Client: The target is the bacterial addiction module antidote protein HigA.

Target sequence: MKKIPNVHPGEILYEEFLLPMNITAYRLAKETKLNPTRISEIIHGKRGISADTALRFSKFFGNSVEFWMGIQDEYEIREERERISSELKEIKNYKELINA

Starting minibinder: MRYAISEFPDNSLLIIDLETQEVARFTAAGEDAPERRREIAALAERVRGMTFDEIRELARELGPRARVRVFR

Predicted complex (target, then binder):
Amino acid sequence: MKKIPNVHPGEILYEEFLLPMNITAYRLAKETKLNPTRISEIIHGKRGISADTALRFSKFFGNSVEFWMGIQDEYEIREERERISSELKEIKNYKELINA
Amino acid sequence: MRYAISEFPDNSLLIIDLETQEVARFTAAGEDAPERRREIAALAERVRGMTFDEIRELARELGPRARVRVFR
């Protein structure tokens, strides 16, 4: 089923932001005024990035809030698409219900 | 969304292919900050129309100013 694992936003945060910048999770929590437990949960894939967190990350890292919301949205969509794929096959587009 | 793209204040560009989990990072070479910023903005727009194979080739051409890898 999943030949390519769905990458959690926390993995992106850790691998592409914290590690290259030599910023610890504790320092990130302190500078963004977030609970260190929340940062740890995000990094370990137990918590998603909310709009509040995305705004704080955007301010701290200097990138767009849309970057953070986008990777979170894509993660959720891919997870849910897999979970409900059978049910999705049964849902017809509006135009498929129109008889000639 | 196929690519997540981040422009950084240090004038670097991060591109994540969300379908394949390939990552590219580019660093601007311009002489001053406005030029570097324009370089990154132009590159960000350019890569939206590229396949990741094309992005990888571009990274190879730029040498030390570029990095490509895959998430695990």

Consultant: All structures and binding effects discussed here are predictions, not measurements.

Client: The first round makes F8Y and R25K in the binder. What happens?

Consultant: The pair is predicted to be harmless but no better, so the starting design remains the running best. Y8 gives up the target's M21, keeps F17 and hydrogen-bonds to the E16 backbone. K25 loses arginine's salt bridge and hydrogen bond to that same glutamate. Gains and losses may cancel.

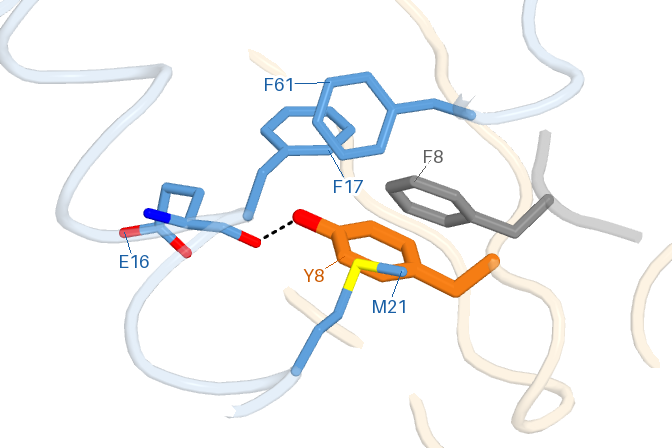
F8Y beside target E16, F17 and M21, with the old side chain gray, the new one orange and target residues blue. Each close-up shows one of several predicted models, with close polar atoms joined by dashes; the text follows the consensus of the predictions, so the two can differ.

Client: What about L18F, T20S and F71V?

Consultant: This variant is predicted to bind more tightly and becomes the running best. F18 keeps its loop against the target's I71 and E74, while binder E19 gains a salt bridge to target R78. S20 loses a glancing contact with target I4, and the smaller V71 retains target V7 and E11 but leaves I12 and E16. This round alone cannot divide the credit.

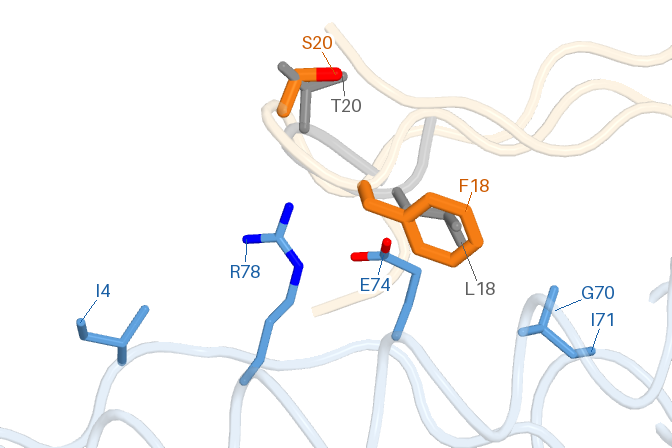
L18F and T20S near target I4, I71, E74 and R78.

Client: And reversing one of those, with F18L?

Consultant: That is predicted to be harmful, so F18 stays. Leucine still meets the target's I71 and E74, but binder E19 loses its salt bridge and binder Q21 lets go of target P5. The broader ring may seat the loop better against this target helix.

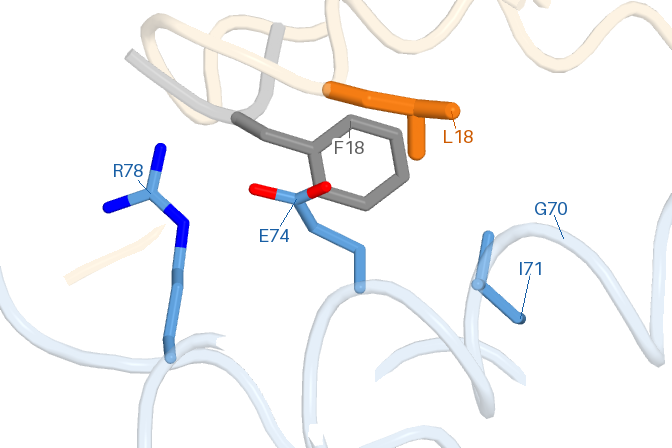
F18L beside target I71, E74 and R78.

Client: How do F8D, R69D and R72K fare?

Consultant: They are predicted to be very harmful, leaving no reliable model of the complex. In the running best, binder R69 on the fourth strand forms salt bridges with target E11 and E16, whereas F8 and R72 contribute little contact. Aspartate facing those glutamates would plausibly be repelled, though that edit isn't isolated.

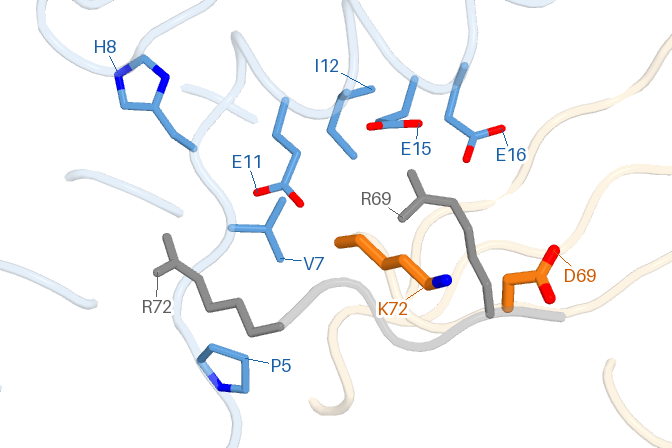
R69D and R72K near target P5, E11, E15 and E16.

Client: What do S6L and F18E do?

Consultant: Binding is predicted to be far weaker, and the binder's placement becomes uncertain. S6, on its first strand, normally hydrogen-bonds to target N63 and rests against F67. Leucine lacks that hydroxyl, while E18 would bring a negative charge toward target E74. Either could be responsible.

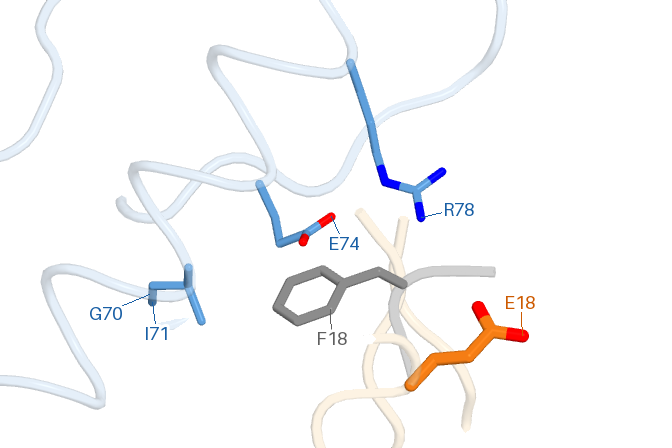
F18E laid onto the earlier design's pose, beside target I71, E74 and R78.

Client: Suppose the only edit is V71I?

Consultant: The design is predicted to bind more weakly. Isoleucine additionally reaches the target's I12, but two salt bridges disappear: binder E19 with target R78, and binder R69 with target E11. The extra bulk may nudge the binder out of position.

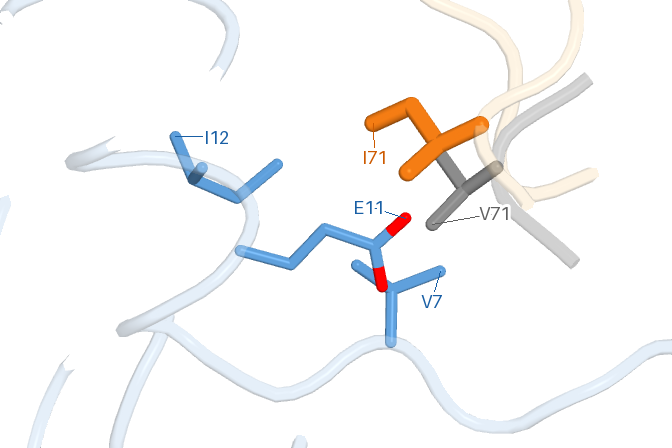
V71I beside target V7, E11 and I12.

Client: And Q21K with V71E?

Consultant: Together they are predicted to be very harmful, with no dependable bound arrangement. Lysine replaces a glutamine that hydrogen-bonds to the target's P5 backbone. Glutamate replaces a valine lying against target V7 and E11, and probably suits neither the nonpolar neighbor nor the acidic one.

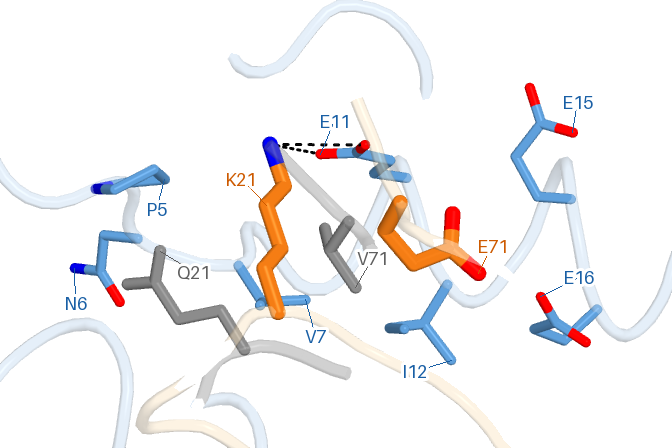
V71E and Q21K near target P5, V7 and E11.

Client: What comes of S6Y, E19R and V71M?

Consultant: Much weaker binding is predicted, and the new contacts cannot be assigned. Tyrosine may crowd serine's spot by target N63 and F67, arginine would face the like-charged target R78, and methionine lengthens the side chain by target V7. Their effects can't be separated.

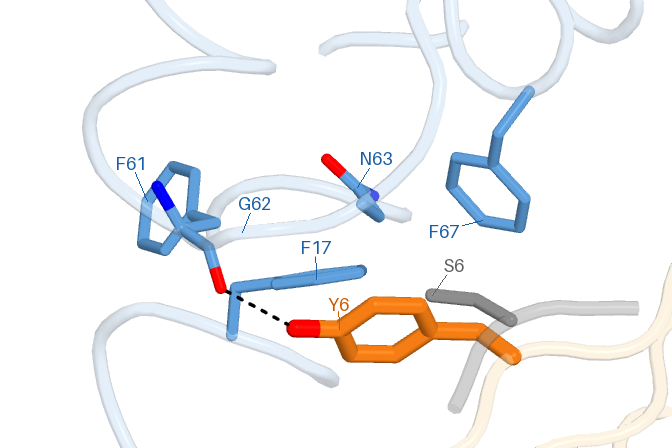
S6Y beside target F17, N63 and F67.

Client: How about A4S and V23L?

Consultant: These are predicted to be harmful. Binder position 4 still touches target F67, position 23 still touches target E16, and binder R2 even gains a salt bridge to target E74. The contacts don't explain the decline.

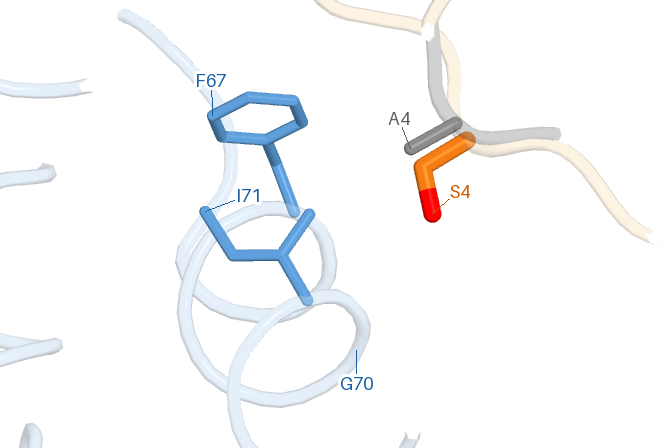
A4S beside target F67, G70 and I71.

Client: What happens with F8L and R37A?

Consultant: The pair is predicted to be helpful, and both edits enter the running best. F8 has no lasting target contact by this stage, whereas L8 settles against the target's F17, and binder R25 picks up target P20. Helix position 37 makes no stable contact before or after. Better hydrophobic fit at position 8 is a reasonable inference, but R37A may contribute.

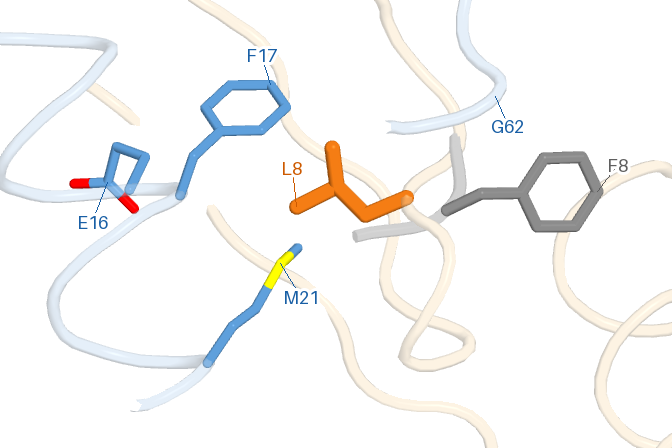
F8L beside target E16, F17 and M21.

Client: And Q21G by itself?

Consultant: It is predicted to tighten binding and is carried forward. Glycine, on the third strand, gives up the hydrogen bond to target P5 and only grazes that loop. However, binder V70 and V71 now reach P5, and binder L8 reaches target M21. Removing the side chain may let the surfaces settle closer.

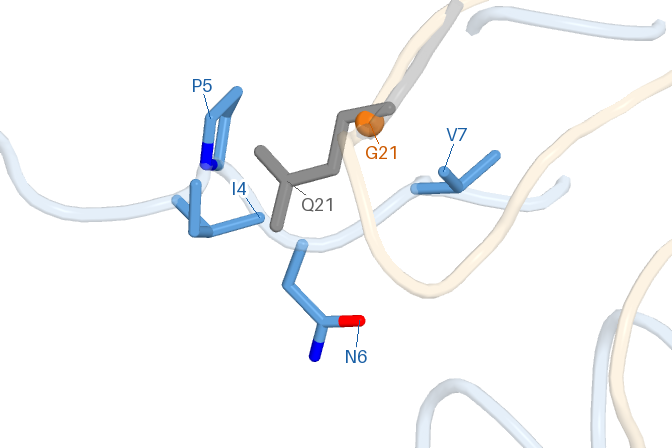
Q21G beside target I4, P5, N6 and V7.

Client: What does V71R do?

Consultant: It is predicted to be very harmful. Arginine adds hydrogen bonds to the target's P5 and N6 backbone and a salt bridge to E11, yet binder L8, I16 and R69 lose their packing against target M21, V7 and E15, respectively. Accommodating the long side chain seems to cost more than the new bonds repay.

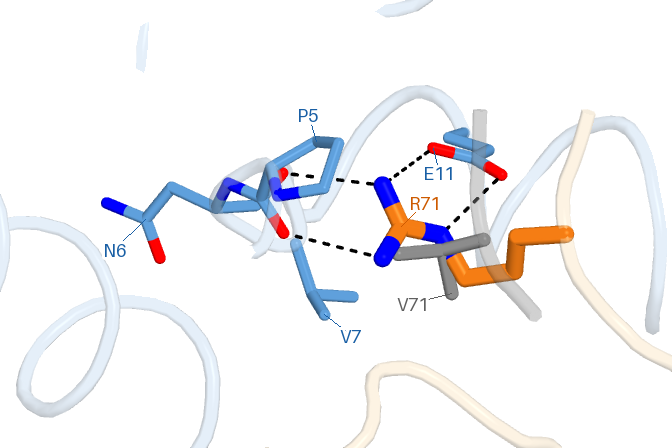
V71R beside target P5, N6, V7 and E11.

Client: How do F18Y, R67N and V71W compare?

Consultant: That variant is predicted to bind far more weakly than the running best. Y18 loses phenylalanine's contacts with target V7 and I71, and binder N67 forfeits a salt bridge to target E16. W71 spreads along the target helix from E11 to E16 but leaves P5. Any of the three could contribute.

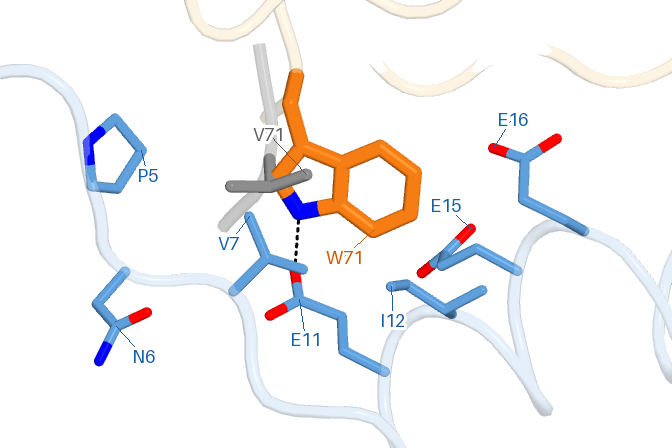
V71W beside target V7, E11, I12, E15 and E16.

Client: What about I16V?

Consultant: It is predicted to be harmless, with no clear gain, so I16 stays. Valine on the second strand covers the same target residues, V7, I12 and F67, which may explain the tolerance, although binder L8 loses target M21 and binder E19 loses its salt bridge.

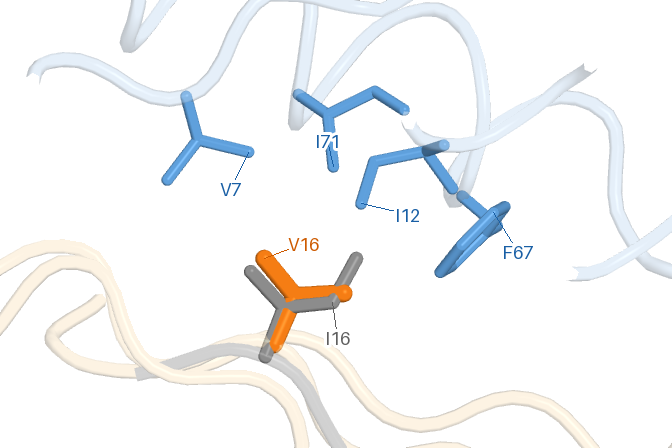
I16V beside target V7, I12 and F67.

Client: And A4L, S20F and G21L?

Consultant: Weaker binding is predicted. L4 extends from target F67 to G70 and I71, L21 meets target P5, V7 and R78, and F20 finds no steady partner. Meanwhile binder I16, E19 and V70 each lose a contact, suggesting that the added bulk disturbs the existing fit.

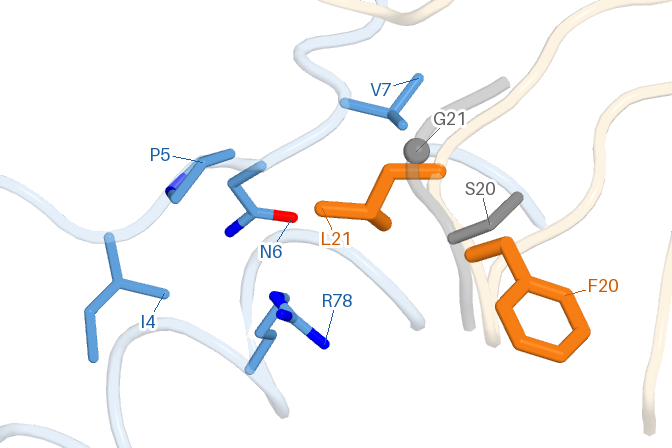
G21L and S20F near target I4, P5, V7 and R78.

Client: What follows from P9D, G21I and V71L?

Consultant: The combination is predicted to be very harmful. D9 trades proline's hydrophobic partners, target M21 and F61, for G62. I21 lies along target P5 to V7, while L71 leaves target P5 and E11 for E15. Lost hydrophobic packing and crowding are both possible causes.

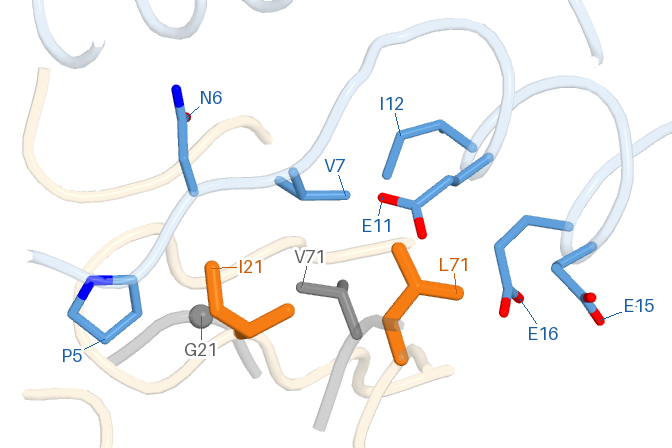
V71L and G21I near target P5, N6, V7, E11 and E15.

Client: Which design is best overall?

Consultant: The one carrying F8L, L18F, T20S, Q21G, R37A and F71V. It is predicted to bind far more tightly than the start, with a confidently modelled interface.

Final sequence: MRYAISELPDNSLLIIDFESGEVARFTAAGEDAPERAREIAALAERVRGMTFDEIRELARELGPRARVRVVR

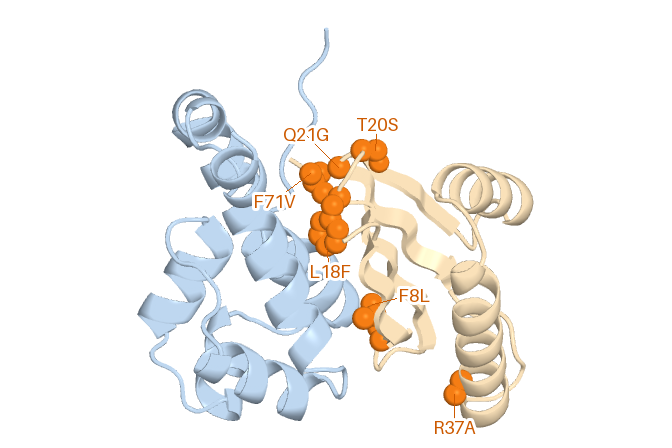
The final complex, with the target pale blue, the binder pale orange and side chains that differ from the start as orange spheres.

Client: So what does this target want from a binder?

Consultant: The predictions favor a closely fitted hydrophobic face: binder A4 and I16 against target F67, binder L8, P9 and L14 over the patch formed by target F17, M21 and F61, and phenylalanine rather than leucine at binder position 18, against target I71. Around it, they favor complementary polar groups: binder S6 for target N63, binder E19 for target R78, and binder R25, R67 and R69 for the acidic helix bearing E11 and E16.

Near the target's P5 and V7, small residues do best, with glycine at binder position 21 and valine at 71. Avoid extra bulk there, even when it adds contacts. The combined edits also suggest, less directly, avoiding large side chains at binder position 6 and like charges facing each other across the interface.